The binder covers a mostly helical strip on a PA2169 family four-helix-bundle protein from Bacteroidota. Aliphatic and aromatic side chains run along this surface, with threonines and aspartates beside them and an arginine on a nearby loop. The binder is a 63-residue miniprotein that lays two helices against the strip.

Target sequence: MKANNEKLIAVLNDLIRINYDRIEGYEKAVEEIRDFSEAEIKSIFIKMADDSRKHRTELTQAVVQLGGEPATDTTTAGDIYRVWMDVKTTFAGNDVLASLQLCEYGEDKALEAYKTALATDVTWPTDIRAMIEKERASLKSSHDRIKRYRDEYASAEKSSH

Starting binder sequence: SIYDEQKAFLRPIRAVLERLAQEALDTGDLNPRKLGAIVRNAGRVAELMPQVEREEAEARRRQ

Here is the predicted structure of the unmutated complex.
């Protein structure tokens, strides 16, 4: 196996783990919102977990085609963060706003991971690079949507006296 | 190191969980949801600390 392919497999596995983190983060966020009237926010979180399942599948196929062993689990940093998420949302007064704030932060970290991956000094197969850039664009769109909902909820909370 | 940062993150979480448990006992607030969160996350912290230590040891062997 060439040194370039070993680096490329490592990069793809980092992104697989990030998508495991996203799936678990959004599923946790859905669980934390008990109010039926928040069906729209829940459906958005579900979609974003599903987007990461698709990304995980695509990245796994690329690792296998390169002869690598795909990652099968989340990052340790993400596992630690989700402990914090669980504690904060359980003891917070506003679980929807808290969930949106925590998901927005998670999206920032995921975008940072994709930026780091694309900056890696490897020879990129064109199709793999294009796949990662498309996934990054999807994450950017998700991030901007979550941020908009967070800002709207924060505004509404201030207005409600 | 990244491992030192992760341990520095986990220790305050453990302290917070211990304080929340003590406050529940002191006040008699036995809300099952809050108590459940304390118990499950104490278990997760107990698993995560050795995991960080194993990853740190593995990283040193690769030098």
């Amino acid at each position: 196996m060439k040194a370039n392919n070993e680096k490329l497999i490592a990069v793809l596995n980092d992104l697989i783990r990030i998508n495991y983190d996203r799936i678990e983060g959004y599923e946790k966020a859905v669980e934390e919102i008990r109010d039926f009237s928040e069906a729209e926010i829940k459906s958005i979180f579900i979609k974003m977990a599903d987007d990461s399942r698709k990304h995980r599948t695509e990245l796994t196929q690329a690792v296998v085609q390169l002869g690598g062993e795909p990652a099968t689990d989340t990052t340790t940093a993400g596992d630690i963060y989700r402990v914090w998420m669980d504690v904060k949302t359980t003891f917070a007064g506003n679980d929807v706003l808290a969930s949106l704030q925590l998901c927005e932060y998670g999206e920032d970290k995921a975008l940072e991971a994709y930026k780091t991956a694309l900056a890696t000094d490897v020879t990129w197969p064109t199709d793999i690079r294009a796949m990662i850039e498309k996934e990054r664009a999807s994450l950017k769109s998700s991030h901007d949507r979550i941020k908009r909902y967070r800002d709207e909820y924060a505004s509404a909370e201030k207005s409600s006296h | 190191s990244i491992y030192d940062e992760q341990k520095a993150f986990l220790r305050p979480i453990r302290a917070v969980l211990e304080r929340l448990a003590q406050e529940a006992l002191d006040t008699g607030d036995l809300n099952p949801r809050k108590l459940g969160a304390i118990v499950r996350n104490a278990g997760r912290v107990a698993e995560l600390m050795p995991q960080v230590e194993r990853e740190e040891a593995e990283a040193r062997r690769r030098q």

All structures and effects on binding here are computed, not measured. Each mutant is built on the running best, initially the starting binder. Mutations are always in the binder, and the target's residues are labelled as such.

Changing leucine 20 to phenylalanine, arginine 44 to lysine and glutamate 55 to aspartate reduces predicted binding, and the mutant is dropped. The three positions keep their respective partners, target Phe91, Val83 and Thr76, but Lys44 sits near the like charge of target Lys28. Binder Phe9 also loses target Ile80, and binder Gln51 its hydrogen bond to target Thr76. Any of these changes may contribute.

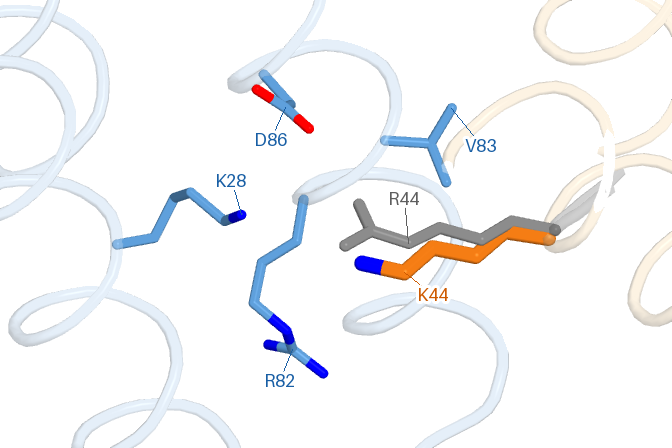
Arginine 44 to lysine, with the old side chain gray, the new one orange, and target Lys28, Arg82, Val83 and Asp86 blue. These views use one predicted model apiece and draw its polar contacts as dashes; the text follows the consensus of the predictions, so the two can differ.

With arginine 33 to leucine and leucine 48 to valine, modelled binding suffers badly, and neither is kept. In the running best, Arg33 forms a salt bridge with target Glu32, and Leu48 rests against target Asp79 and Ile80. The mutant cannot be placed reliably, but leucine cannot form that bridge, and valine may be too short to fill the space at 48.

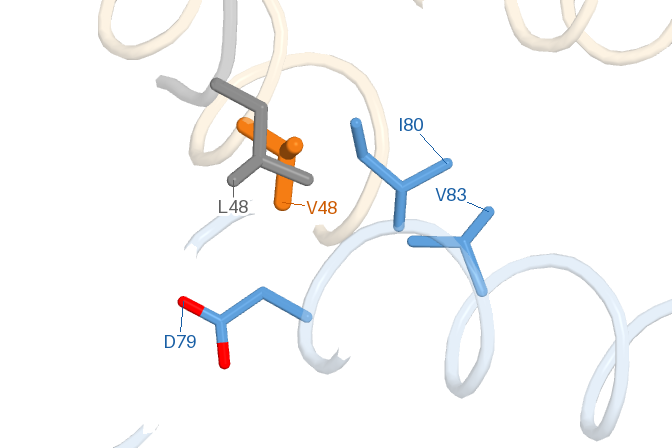
Leucine 48 to valine, beside target Asp79, Ile80 and Val83.

Introducing glutamine 6 to methionine and alanine 46 to proline sharply decreases predicted affinity, so the pair is discarded. Gln6 touches target Ile80, Ala46 has no stable partner on the target, and the mutant's contacts are uncertain. Proline lacks the backbone hydrogen that a helix needs, so distortion of the second helix is a plausible cause.

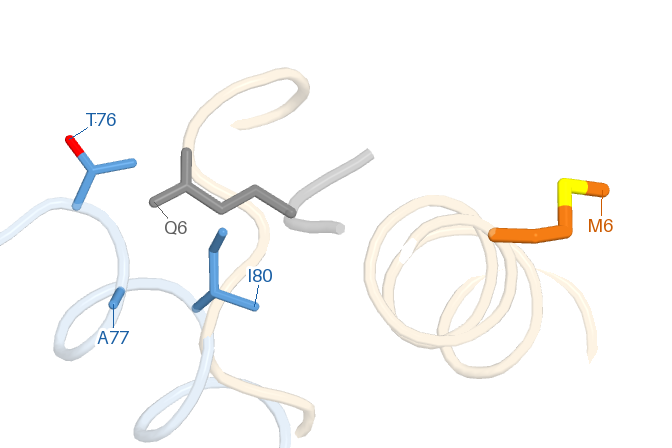
Glutamine 6 to methionine, laid onto the earlier design's pose near target Thr76, Ala77 and Ile80.

A binder carrying isoleucine 13 to alanine, alanine 37 to serine and leucine 48 to phenylalanine is expected to fall far below the running best, which stands. Ile13 ordinarily meets target Val83 and Trp84, Ala37 meets target Thr90, and Leu48 meets target Asp79 and Ile80. No dependable arrangement emerges for the mutant, which may have a hollow at 13 or a poorly fitting ring at 48.

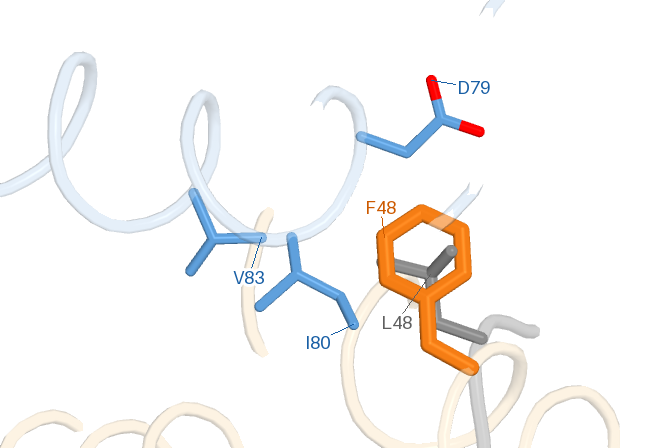
Leucine 48 to phenylalanine, beside target Asp79, Ile80 and Val83.

Introducing glutamine 6 to methionine and leucine 20 to lysine raises computed affinity, and this mutant becomes the running best. Where Gln6 reaches only target Ile80, Met6 also lies against target Thr76 and Ala77. Lys20 keeps leucine's contact with target Phe91, presumably through its hydrocarbon stem. Methionine's broader packing could explain the gain, though the two mutations are not tested separately.

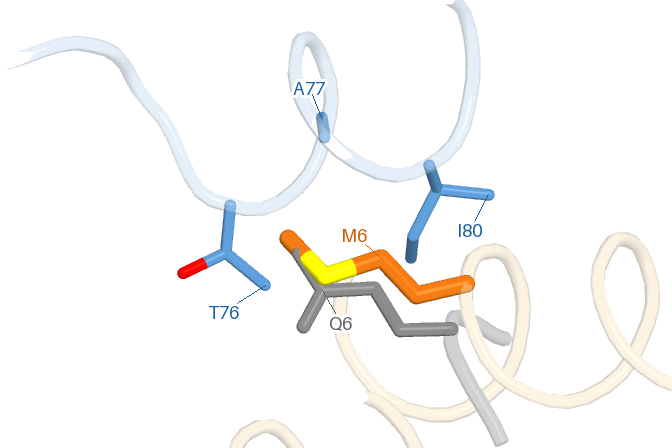
Glutamine 6 to methionine, beside target Thr76, Ala77 and Ile80.

Owing to arginine 33 to glutamate, isoleucine 38 to valine and leucine 48 to lysine, the modelled complex weakens greatly, and all three are left behind. Glu33 replaces a like-charge pairing with a salt bridge to target Arg34, Val38 still touches target Phe91, and Lys48 keeps leucine's partners while forming a salt bridge with target Asp79. These contacts do not explain the loss, although partly burying a charge against target Ile80 could be costly.

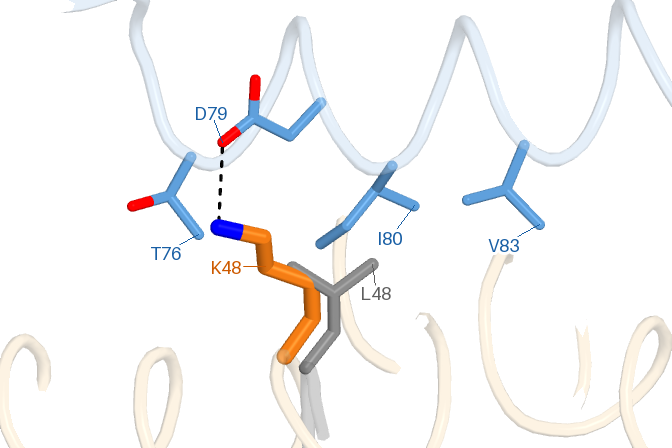
Leucine 48 to lysine, among target Thr76, Asp79, Ile80 and Val83.

The predicted effect of alanine 37 to asparagine and arginine 44 to lysine is to reduce binding, so the running best stays. Asn37 retains the contact with target Thr90 and adds hydrogen bonds to it and to target Asp86, while Lys44 remains on target Val83. The new bonds may not repay the cost of stripping water from polar groups.

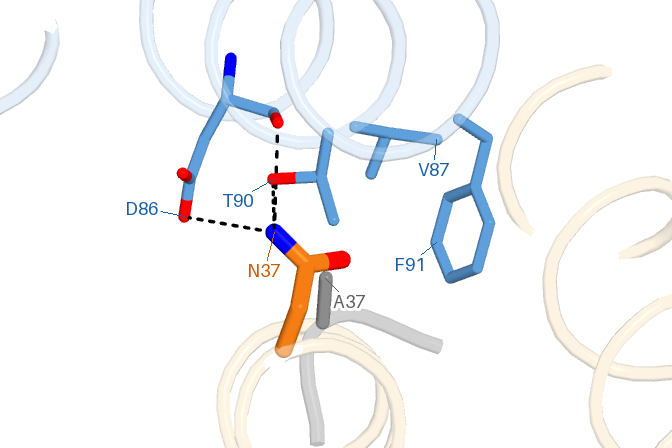
Alanine 37 to asparagine, near target Asp86, Val87, Thr90 and Phe91.

With methionine 6 to leucine, lysine 34 to leucine and glutamine 51 to arginine, computed binding suffers, and the mutant is set aside. Leu6 loses target Thr76, and Leu34 holds target Phe91 but loses target Thr90. Arg51 gains a salt bridge to target Asp79, while binder Arg40 now lies near the positive target Lys28. Lost packing and repulsion may together outweigh the bridge.

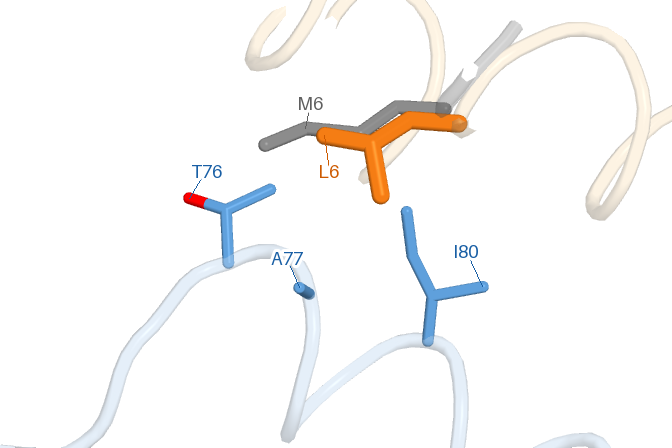
Methionine 6 to leucine, beside target Thr76, Ala77 and Ile80.

Introducing asparagine 41 to arginine and arginine 44 to glutamate greatly decreases predicted affinity, and neither is retained. Asn41 nestles among target Val83, Asp86 and Val87 and hydrogen-bonds to the aspartate, with Arg44 also against target Val83. The mutant's placement is unresolved, but arginine may be too large for asparagine's niche.

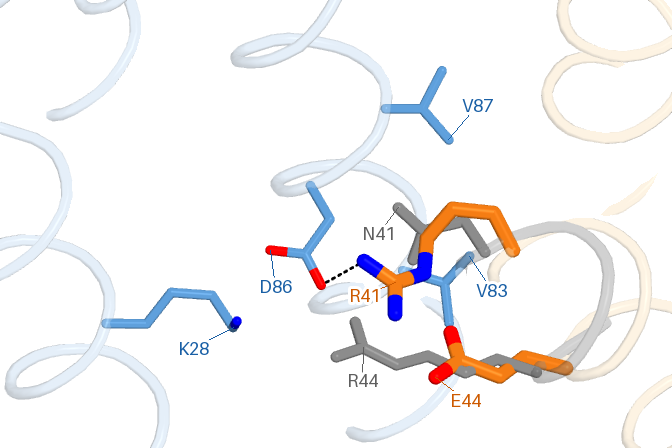
Asparagine 41 to arginine and arginine 44 to glutamate, near target Lys28, Val83, Asp86 and Val87.

A binder with proline 12 to phenylalanine, lysine 20 to leucine and arginine 44 to serine is expected to outbind the running best, and replaces it. Pro12 has no lasting target contact, whereas Phe12 lies against target Trp84, joined by binder Val16. Leu20 stays on target Phe91, and Ser44 only grazes target Val83. Covering the tryptophan and removing a helical proline may both help, though no mutation is isolated.

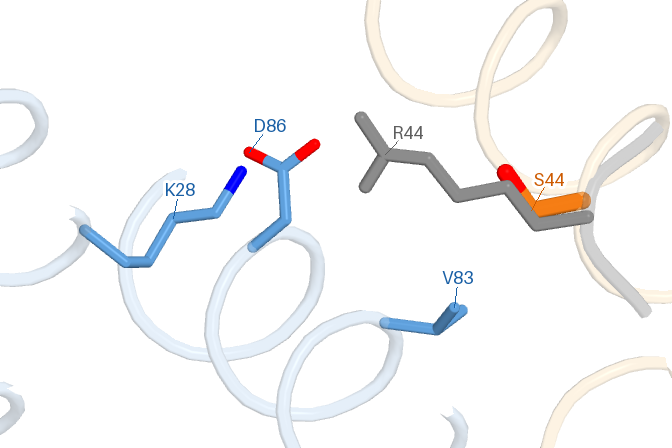
Arginine 44 to serine, near target Lys28, Val83 and Asp86.

Introducing arginine 40 to glutamate, leucine 48 to tyrosine and glutamine 51 to glutamate lowers modelled affinity steeply, and the mutant is dropped. Beforehand, Arg40 pairs with target Asp86, Leu48 sits on target Asp79 and Ile80, and Gln51 hydrogen-bonds to target Thr76. The new contacts cannot be assigned, but acids near the target's aspartates and a bulky polar ring at 48 are plausible liabilities.

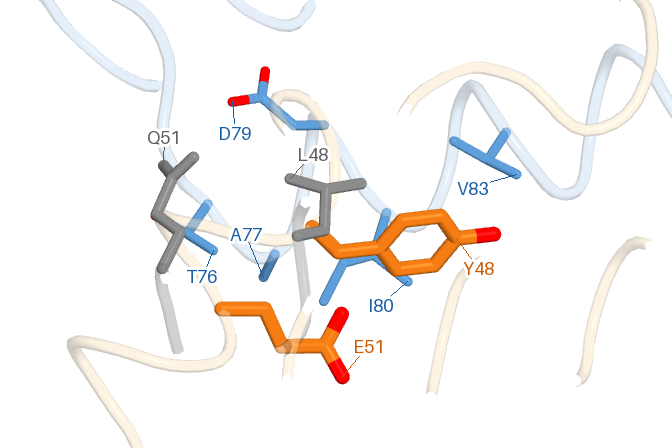
Leucine 48 to tyrosine and glutamine 51 to glutamate, laid onto the earlier design's pose near target Thr76, Asp79 and Ile80.

After leucine 10 to methionine and isoleucine 13 to valine, the complex is predicted to hold about as before, and the running best is unchanged. Met10 keeps the contact with target Ile80. Val13 retains target Trp84 but gives up target Val83, and binder Phe9 loses target Tyr81. Modest hydrophobic swaps seem tolerable here.

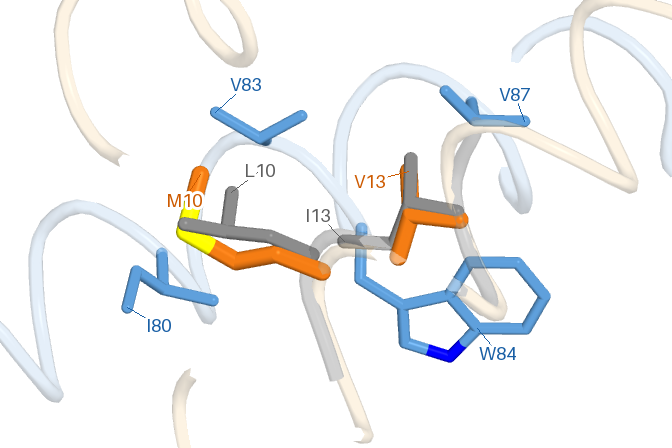
Isoleucine 13 to valine and leucine 10 to methionine, facing target Ile80, Val83, Trp84 and Val87.

Changing methionine 6 to valine and valine 16 to methionine reduces computed binding, so neither goes forward. Val6 loses target Thr76 and Ala77 and scarcely reaches target Ile80. Met16 stays on target Trp84, while binder Phe9 loses target Tyr81. The shorter reach at 6 is a likely contributor.

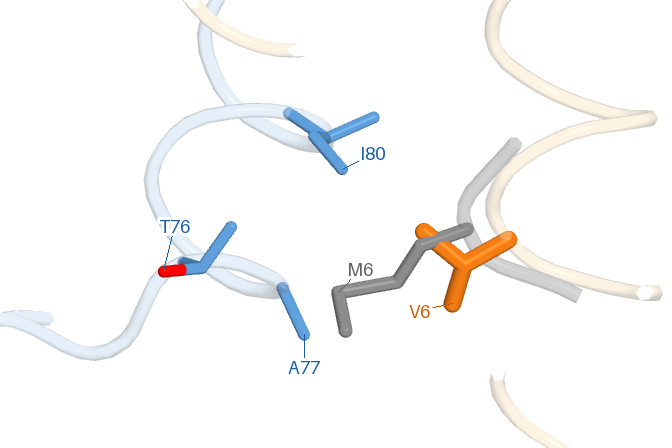
Methionine 6 to valine, beside target Thr76, Ala77 and Ile80.

With phenylalanine 9 to methionine and alanine 21 to tyrosine, predicted binding is essentially unaffected, and the running best remains. Met9 keeps target Ile80 and Trp84 but not target Tyr81, which suggests that the tyrosine contact is dispensable. Neither residue at 21 engages the target consistently.

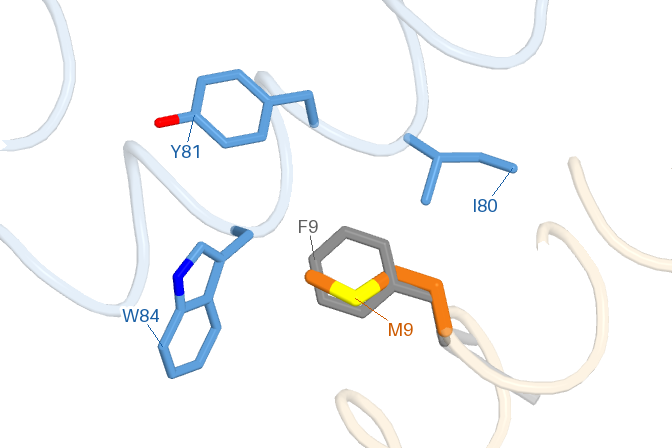
Phenylalanine 9 to methionine, against target Ile80, Tyr81 and Trp84.

A binder that includes methionine 6 to leucine, phenylalanine 12 to tyrosine and glutamate 55 to arginine is expected to track the running best closely, and is not adopted. Leu6 and binder Gln51 both lose target Thr76, but leucine still covers target Ala77 and Ile80. Tyr12 stays on target Trp84, and Arg55 preserves the hydrogen bond to target Thr76 despite its reversed charge.

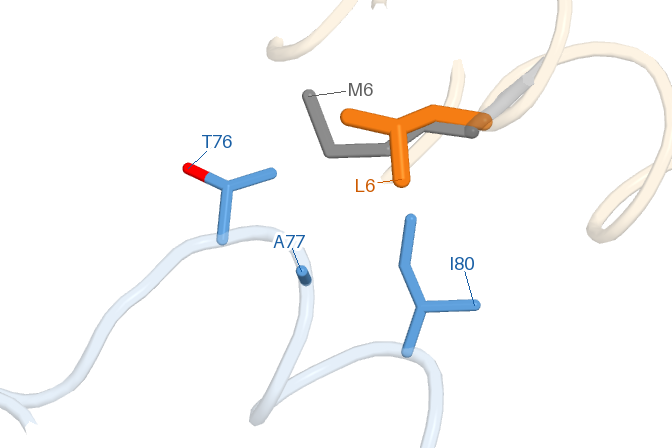
Methionine 6 to leucine, near target Thr76, Ala77 and Ile80.

Owing to isoleucine 13 to serine and leucine 17 to threonine, the modelled complex weakens severely, and the pair is discarded. Ile13 covers target Val83 and Trp84, and Leu17 covers target Val87. The mutant has no trustworthy bound position, and small hydroxyl-bearing side chains probably suit this nonpolar patch poorly.

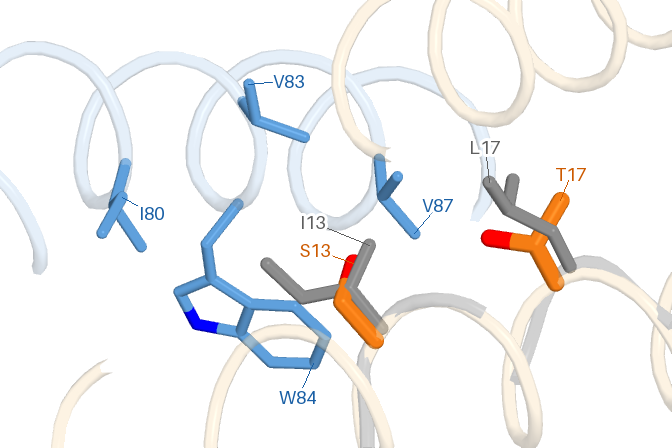
Isoleucine 13 to serine and leucine 17 to threonine, facing target Ile80, Val83, Trp84 and Val87.

Introducing phenylalanine 12 to methionine and leucine 20 to lysine raises predicted affinity, and both are carried forward. Met12 takes over the contact with target Trp84, and Lys20 the one with target Phe91. The partners are unchanged, so the contacts do not explain the gain.

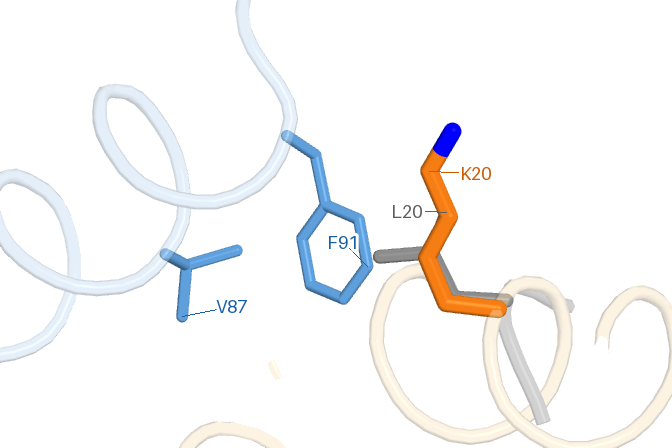
Leucine 20 to lysine, beside target Val87 and Phe91.

This mutant is the best overall, with a confidently modelled interface and far better predicted binding than the start. It carries glutamine 6 to methionine, proline 12 to methionine, leucine 20 to lysine and arginine 44 to serine.

Final binder sequence: SIYDEMKAFLRMIRAVLERKAQEALDTGDLNPRKLGAIVRNAGSVAELMPQVEREEAEARRRQ

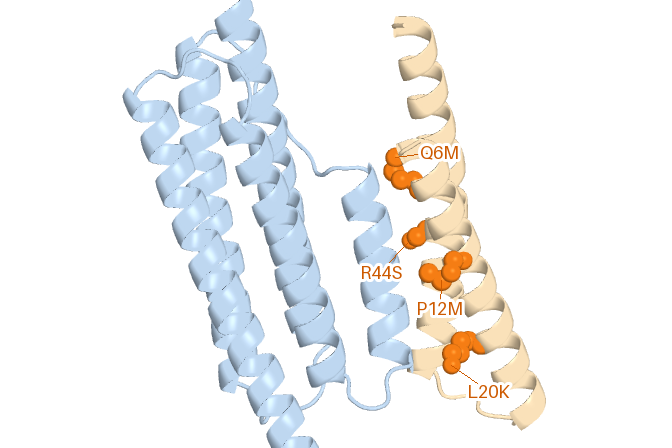
The final complex, with the target pale blue, the binder pale orange and the side chains that differ from the start as orange spheres.

The predictions favor a first helix that covers the target's nonpolar strip. That means a long side chain such as methionine at 6 over target Thr76, Ala77 and Ile80, hydrophobic residues at 9, 10, 12 and 13 around target Ile80, Val83 and Trp84, and Leu17 on target Val87. Lysine at 20, against target Phe91, appears in two improvements, although a return to leucine accompanies another.

On the second helix, they favor keeping Leu48 on target Asp79 and Ile80, compact Asn41 and positive Arg40 at target Asp86, small Ala37 at target Thr90, and Lys34 and Ile38 at target Phe91. Polar residues at 51 and 55 hydrogen-bond to target Thr76, and position 44 can be small. The predictions disfavor alanine or serine at 13, a polar residue at 17, a new helical proline and every replacement tried for Leu48, though each was tested only alongside other mutations. Extra salt bridges and hydrogen bonds do not reliably improve predicted binding on this surface.